# Reading a nanobody interface on ubiquitin-conjugating enzyme E2 G2

A surface that mixes oily and charged groups poses a double problem: a binder has to shield the hydrophobic parts from water without stranding a charge. This site on ubiquitin-conjugating enzyme E2 G2 is such a surface, with valine, leucine, methionine and phenylalanine lying among acids and lysine across strands, loops and helices.

The target's sequence: MAGTALKRLMAEYKQLTLNPPEGIVAGPMNEENFFEWEALIMGPEDTCFEFGVFPAILSFPLDYPLSPPKMRFTCEMFHPNIYPDGRVCISILHAPGDDPMGYESSAERWSPVQSVEKILLSVVSMLAEPNDESGANVDASKMWRDDREQFYKIAKQIVQKSLGL

The starting nanobody's sequence: EVQLVESGGGLVQPGRSLTLSCAASGFKSRLNPMGWYRQAPGKQRELVALINKGRTDYADSVKGRFTISRDNAKNSIYLQMNSLRPEDTALYYCAKHLILLIGGRFRVVTYWGQGTQVTVSS

Predicted complex (target, then binder):
Amino acid sequence: MAGTALKRLMAEYKQLTLNPPEGIVAGPMNEENFFEWEALIMGPEDTCFEFGVFPAILSFPLDYPLSPPKMRFTCEMFHPNIYPDGRVCISILHAPGDDPMGYESSAERWSPVQSVEKILLSVVSMLAEPNDESGANVDASKMWRDDREQFYKIAKQIVQKSLGL
Amino acid sequence: EVQLVESGGGLVQPGRSLTLSCAASGFKSRLNPMGWYRQAPGKQRELVALINKGRTDYADSVKGRFTISRDNAKNSIYLQMNSLRPEDTALYYCAKHLILLIGGRFRVVTYWGQGTQVTVSS
Repeated sequence: MAGTALKRLMAEYKQLTLNPPEGIVAGPMNEENFFEWEALIMGPEDTCFEFGVFPAILSFPLDYPLSPPKMRFTCEMFHPNIYPDGRVCISILHAPGDDPMGYESSAERWSPVQSVEKILLSVVSMLAEPNDESGANVDASKMWRDDREQFYKIAKQIVQKSLGL
Repeated sequence: EVQLVESGGGLVQPGRSLTLSCAASGFKSRLNPMGWYRQAPGKQRELVALINKGRTDYADSVKGRFTISRDNAKNSIYLQMNSLRPEDTALYYCAKHLILLIGGRFRVVTYWGQGTQVTVSS
């Protein structure tokens, strides 16, 4: 089980290194432990998160890819789909039947054919187009719906904090 | 060794223009975000303008008056400051924001220049 997971994670790391998606860098924090990765996600162009540099940790289960990893931003974030403690709550991180937020039936869920790359691209999409139906951060969800201009102000502050300002 | 060197500051009258320059050297990549920041006496350092991959962003207080630009061949950025006001008086810093892998962790490391003084007074 762990040997299969390790081989899969090594293959995915090689692929990400050879063909990195734009705005994403990811890999194991320690090459002696492939079950803990750090990812760096750039704020998508033409969004309120543009210029932001957002680190996150992915923690992989021993039965990967049967079960998805957990993902948590290690910087301050303000987003409907990110808990205040940084945990990311999007449908691709949950298998069918593990549905804490009542995701739409058409939403892409975790399966063994998914990948770290698809998770990271889904997070970029989440930053570009917040889903206000999630309750991971209630204040952010409400503000996205009811006061978009204030949301953008806070997002710009988050961006500046990500640059060490 | 990496360095950022600002120039172009000075004393000018309100309504006039200045161009600040920042030359970057010793950096392996020319693709990281760069920007101008300023610090007025008794205030915290604040963002003035950012540039990355041809895209720019500005503080509200300078929109329409200041323009950031980049010359990748010279590894330099510029700040064209038009219609200067007394409240623009500050020490202006060039900055480069690098993503580095340190001890297995990605970190944003910001390099600062020494600053160039801009004083706007009659």

Every structure here is modelled, and every effect on binding is computed rather than measured. Residues are numbered sequentially along each chain, not by an antibody scheme. Each mutant is made from, and compared with, the best design so far, called the template.

## 1. R105D

In the binder's CDR3, R105 lies against target M29 and E38 and forms a salt bridge with the latter. What happens when aspartate reverses its charge?

The mutation is expected to hurt badly, and the template keeps R105. The mutant has no reliable modelled placement, so its contacts are unknown. Probably the short acid both gives up arginine's packing and repels E38.

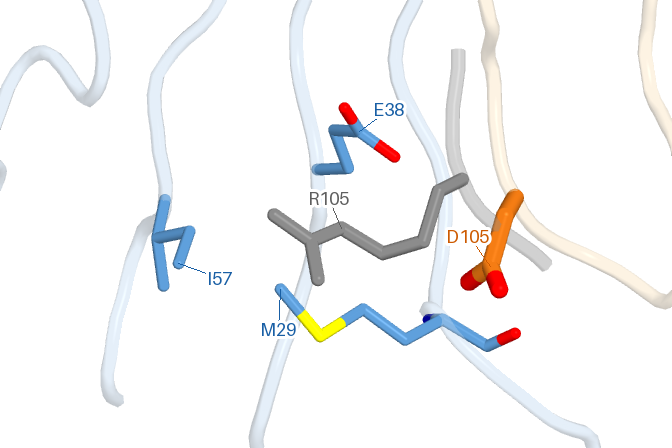
R105D is shown with target M29, E38 and I57, with the old side chain in gray, the new one in orange and target residues in blue. In every panel, a dashed line is a polar contact in that particular model; the text goes by what most predictions agree on, which may be fewer bonds.

## 2. N52H

The binder's N52, in CDR2, rests against target F51. How does a histidine ring fare beside that aromatic neighbor?

It performs about the same in silico, so N52 stays. H52 also touches F51, which suggests that the amide and the ring provide similar contact.

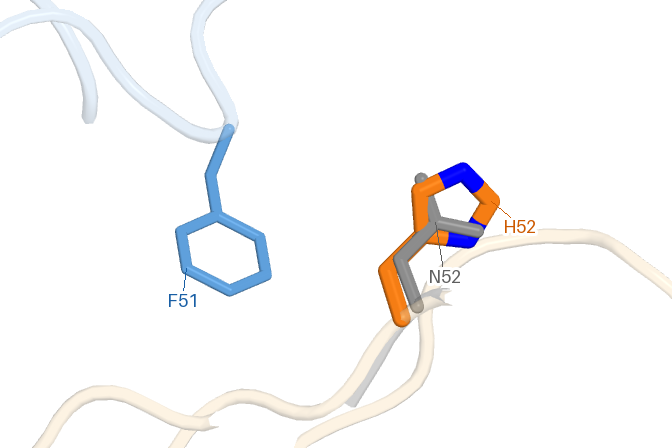
N52H is shown beside target F51.

## 3. V108F

V108 in the binder's CDR3 meets two hydrophobic target residues, V53 on a strand and L163 on a helix. What does the larger phenylalanine do here?

It outperforms valine in silico by a wide margin, and V108F enters the template. F108 touches the same partners, probably filling the space between them more completely. Nearby contacts shift too. Binder F106 gains target A26 but stops packing against E38, binder I99 leaves target V53, and binder T110 loses its hydrogen bond to the target's L163 backbone.

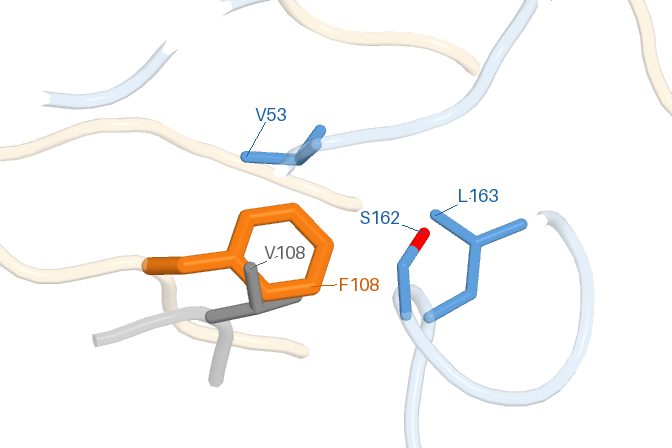
V108F is shown with target V53, S162 and L163.

## 4. F108S

With the binder's F108 now against target V53 and L163, what follows from putting a small, polar serine there?

This mutant underperforms severely in silico and is set aside. It cannot be placed on the target with confidence. A likely reason is that serine leaves a gap and offers a hydroxyl to side chains that cannot hydrogen-bond with it.

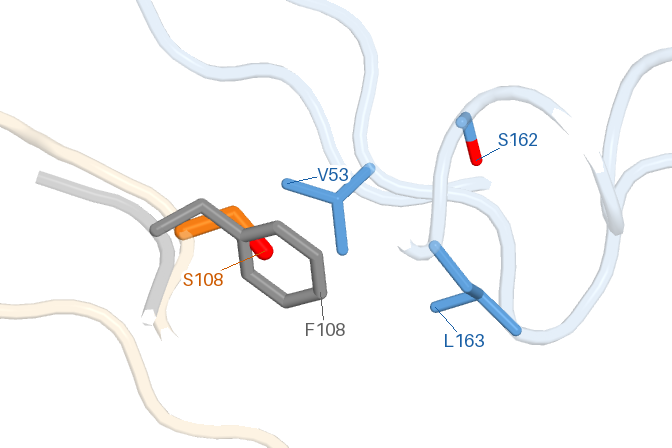
F108S is shown with target V53, S162 and L163.

## 5. F108L

Leucine is hydrophobic, but branched rather than flat. How does it compare with the binder's F108 against target V53 and L163?

The swap is expected to hurt, though less than serine, and F108 remains. L108 still reaches both partners. Taken with valine and serine, this suggests that hydrophobicity is only part of the requirement, and that the ring's size or shape matters too.

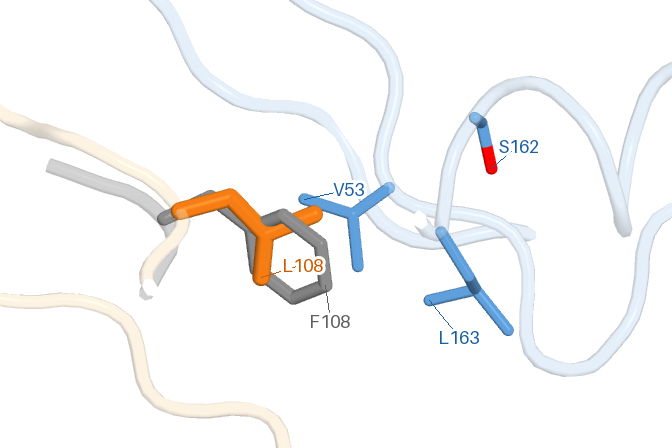
F108L is shown with target V53, S162 and L163.

## 6. I99V

I99 in the binder's CDR3 sits among V25, L40 and M42 on the target's strands. What is the effect of trimming one carbon to make valine?

In silico, the mutant greatly underperforms the template, which keeps I99. Of those partners, V99 retains only L40. Elsewhere, binder R30 picks up target P20 and a hydrogen bond to the I24 backbone, while binder L31 meets target G23. These additions apparently cannot make up for isoleucine's reach across the hydrophobic patch.

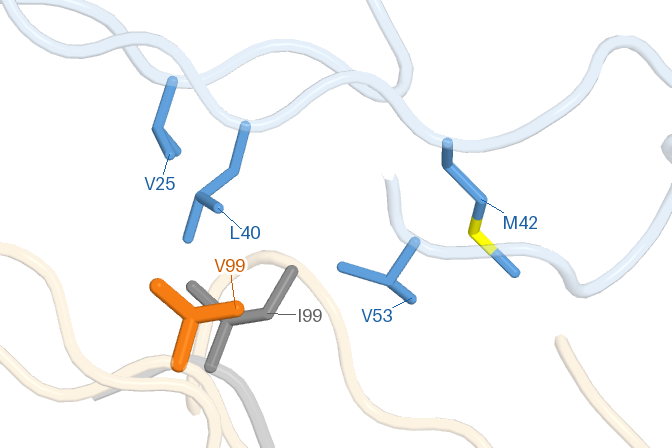
I99V is shown with target V25, L40, M42 and V53.

## 7. F106T

The binder's F106, also in CDR3, covers target V25 and A26, and its backbone hydrogen-bonds to target E38. How does threonine do in its place?

It is expected to hurt a great deal and is not kept. T106 touches V25 and L40 and has a hydrogen bond to E38, but loses A26. A small side chain and a polar contact seem a poor substitute for a broad aromatic face.

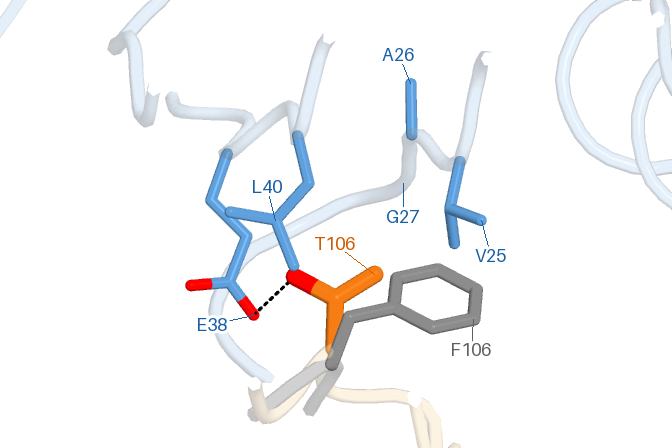
F106T is shown with target V25, A26, G27, E38 and L40.

## 8. T56L

T56 in the binder's CDR2 only grazes target F51. What does a longer, oilier leucine make of this position?

The mutant underperforms in silico, so threonine stays. L56 has the same marginal contact with F51, and the contacts do not explain the loss.

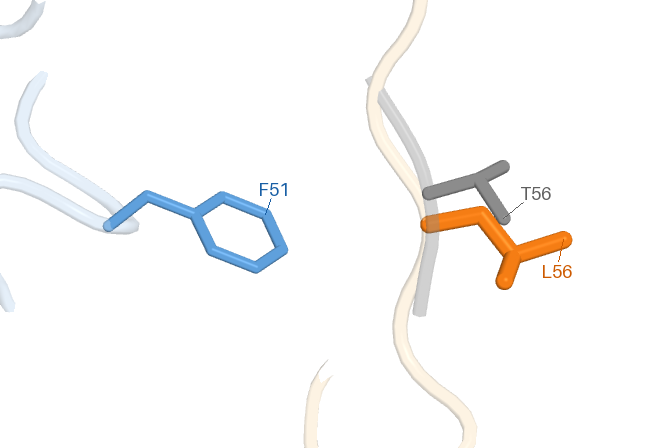
T56L is shown near target F51.

## 9. F106W

The binder's F106 still lies over target V25 and A26, with its backbone bonded to E38. What if its ring grows into tryptophan's indole?

The mutation is expected to help, and F106W joins V108F in the template. W106 keeps V25 and A26, although the hydrogen bond no longer appears. Tryptophan ranks above phenylalanine and threonine far below it, so the area covered plausibly matters more than that bond.

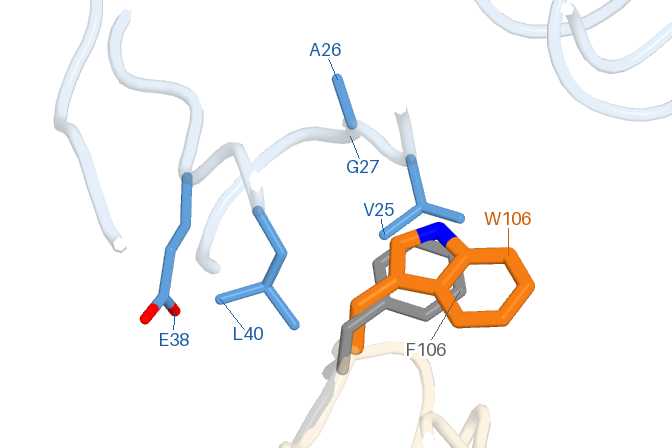
F106W is shown with target V25, A26, G27, E38 and L40.

## 10. N52H

In the updated template, binder N52 continues to touch target F51. How does histidine fare in this background?

Again the predicted effect is neutral, and N52 is retained. H52 meets F51 as before, with no sign that the changes in CDR3 alter this position's preference.

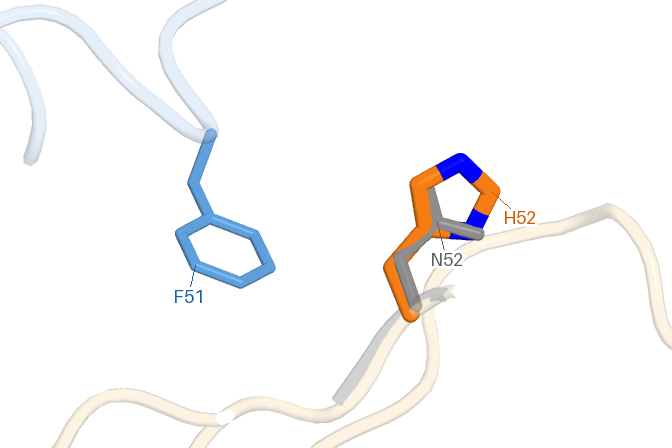
N52H is shown next to target F51.

## 11. R55Y

R55 in the binder's CDR2 lies along the target's acidic loop residues E45, D46 and E50, forming salt bridges with D46 and E50. What comes of exchanging it for tyrosine?

The exchange is expected to hurt severely, and R55 stays. No trustworthy bound arrangement emerges for the mutant. Tyrosine is large and can hydrogen-bond, but it is neutral, so it probably leaves the clustered acids without a countercharge.

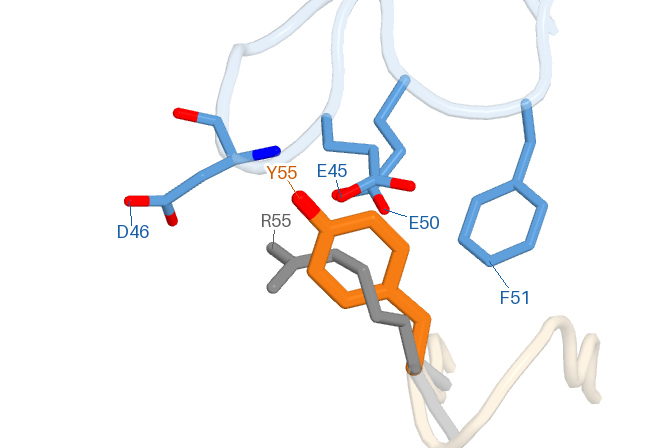
R55Y, laid onto the template's pose, is shown with target E45, D46, E50 and F51.

## 12. H97V

Near the start of the binder's CDR3, H97 makes only light contact with target L163 in this template. How does a hydrophobic valine compare?

It underperforms sharply in silico, leaving H97 in place. The mutant's position on the target is uncertain, and so slight a contact does not account for the drop. Histidine may support the shape of CDR3, though that is conjecture.

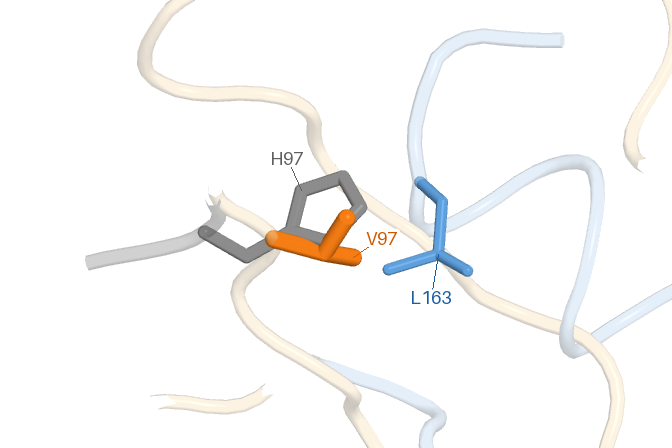
H97V, laid onto the template's pose, is shown with target L163.

## 13. R105K

The binder's R105 leans on target M29 and pairs with E38. What happens when lysine carries the positive charge instead?

Lysine is expected to hurt, and arginine is retained. K105 merely brushes M29 and makes no salt bridge. Charge alone thus seems insufficient, perhaps because arginine's flat, far-reaching guanidinium group makes contacts that lysine's amine cannot.

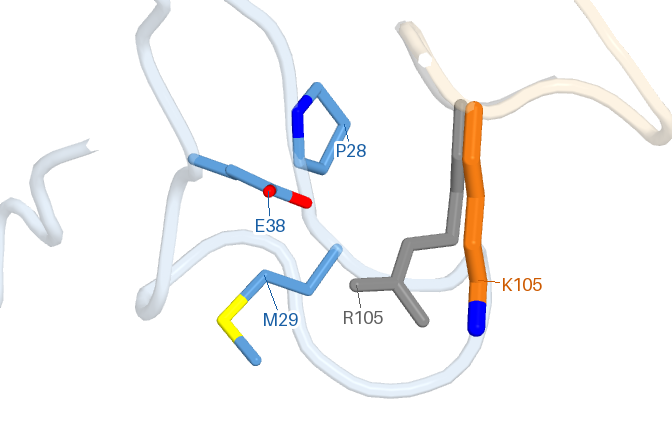
R105K is shown with target P28, M29 and E38.

## 14. P33L

P33 in the binder's CDR1 has no consistent contact with the target. Does leucine change anything?

This mutant outperforms the template in silico, and P33L is carried forward. L33 reaches target F51 and L163, and binder L50 now touches L163 too. The gain likely comes from linking the hydrophobic contacts around those target residues, although removing proline may also let the loop adjust.

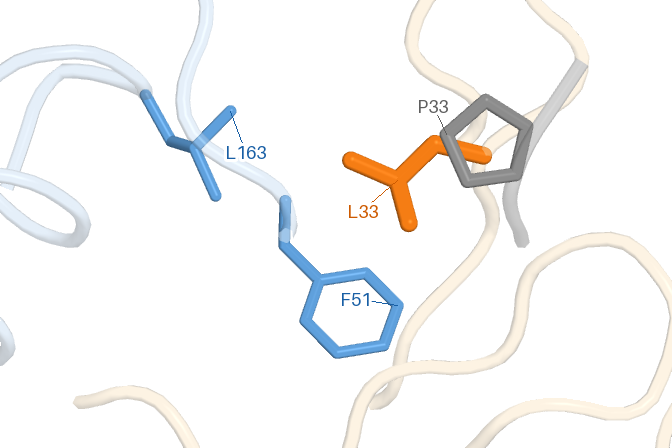
P33L is shown with target F51 and L163.

## 15. A59E

The binder's A59, in CDR2, sits just within reach of target K156. What does a glutamate do near that positive charge?

It is expected to make little difference, so A59 stays. E59 forms no lasting target contact. It may simply face water, since binder D57 already pairs with K156.

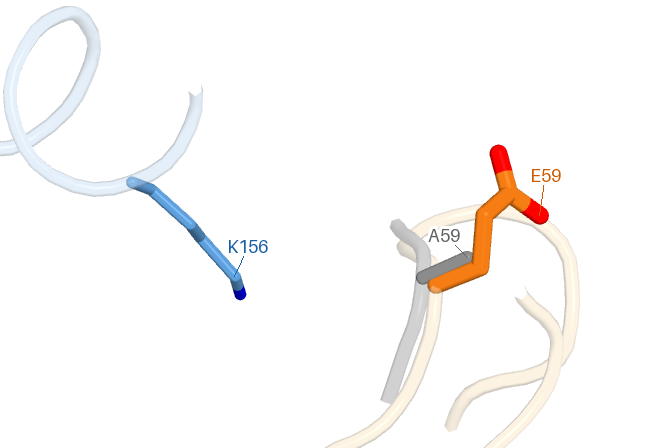
A59E is shown near target K156.

## 16. R105F

Binder R105 still contacts target M29 and forms its salt bridge with E38. How does an uncharged phenylalanine compare?

The two come out about level in silico, and the template keeps R105. F105 spreads along target P28, M29, N30 and E31. The backbone of binder G104 gains a hydrogen bond to target Y13, and binder F108 reaches target L40. Meanwhile, the E38 salt bridge disappears, binder R30 loses its bond to the target's I24 backbone, and binder D57 loses its salt bridge to target K156. The gains appear to offset the losses, so a positive charge is not the only option here.

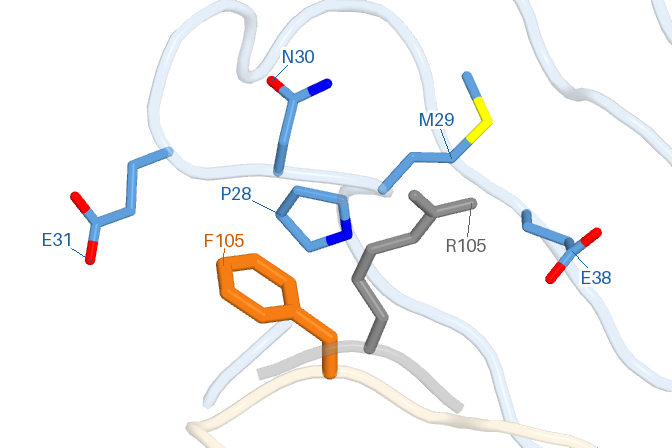
R105F is shown with target P28, M29, N30, E31 and E38.

## What this target wants

The best design of the series is P33L/F106W/V108F, which far outperforms the starting nanobody in silico and has a confidently predicted interface.

Its sequence: EVQLVESGGGLVQPGRSLTLSCAASGFKSRLNLMGWYRQAPGKQRELVALINKGRTDYADSVKGRFTISRDNAKNSIYLQMNSLRPEDTALYYCAKHLILLIGGRWRFVTYWGQGTQVTVSS

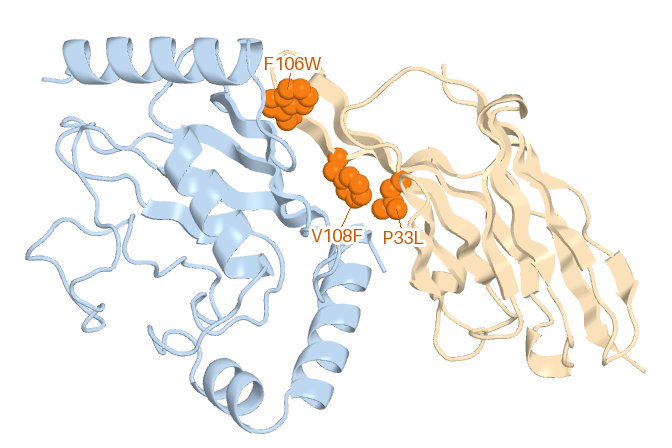
The whole final complex is shown with the target in pale blue, the binder in pale orange and the side chains that differ from the start as orange spheres.

The predictions favor a well-filled hydrophobic interface built around CDR3. Binder I99 spans target V25, L40 and M42, while the aromatic F108 meets target V53 and L163, and the broad W106 covers target V25 and A26. Binder L33 and L50 extend this surface over target F51 and L163.

Around it, the predictions favor matched charges, notably binder R55 against target D46 and E50. The model also pairs binder K53 with target E22, and binder D57 and D60 with target K156, though no mutant tests these directly. Binder position 105 suits a flat-ended side chain, either arginine for its salt bridge or phenylalanine for its packing. Histidine at binder position 52 and glutamate at 59 are tolerated without benefit.

The binder changes to avoid, by these predictions, are smaller side chains at 99, 106 or 108, tyrosine at 55, and aspartate or lysine at 105. They also favor keeping T56 and H97, whose tested replacements are expected to hurt even though both residues make only modest contact with the target.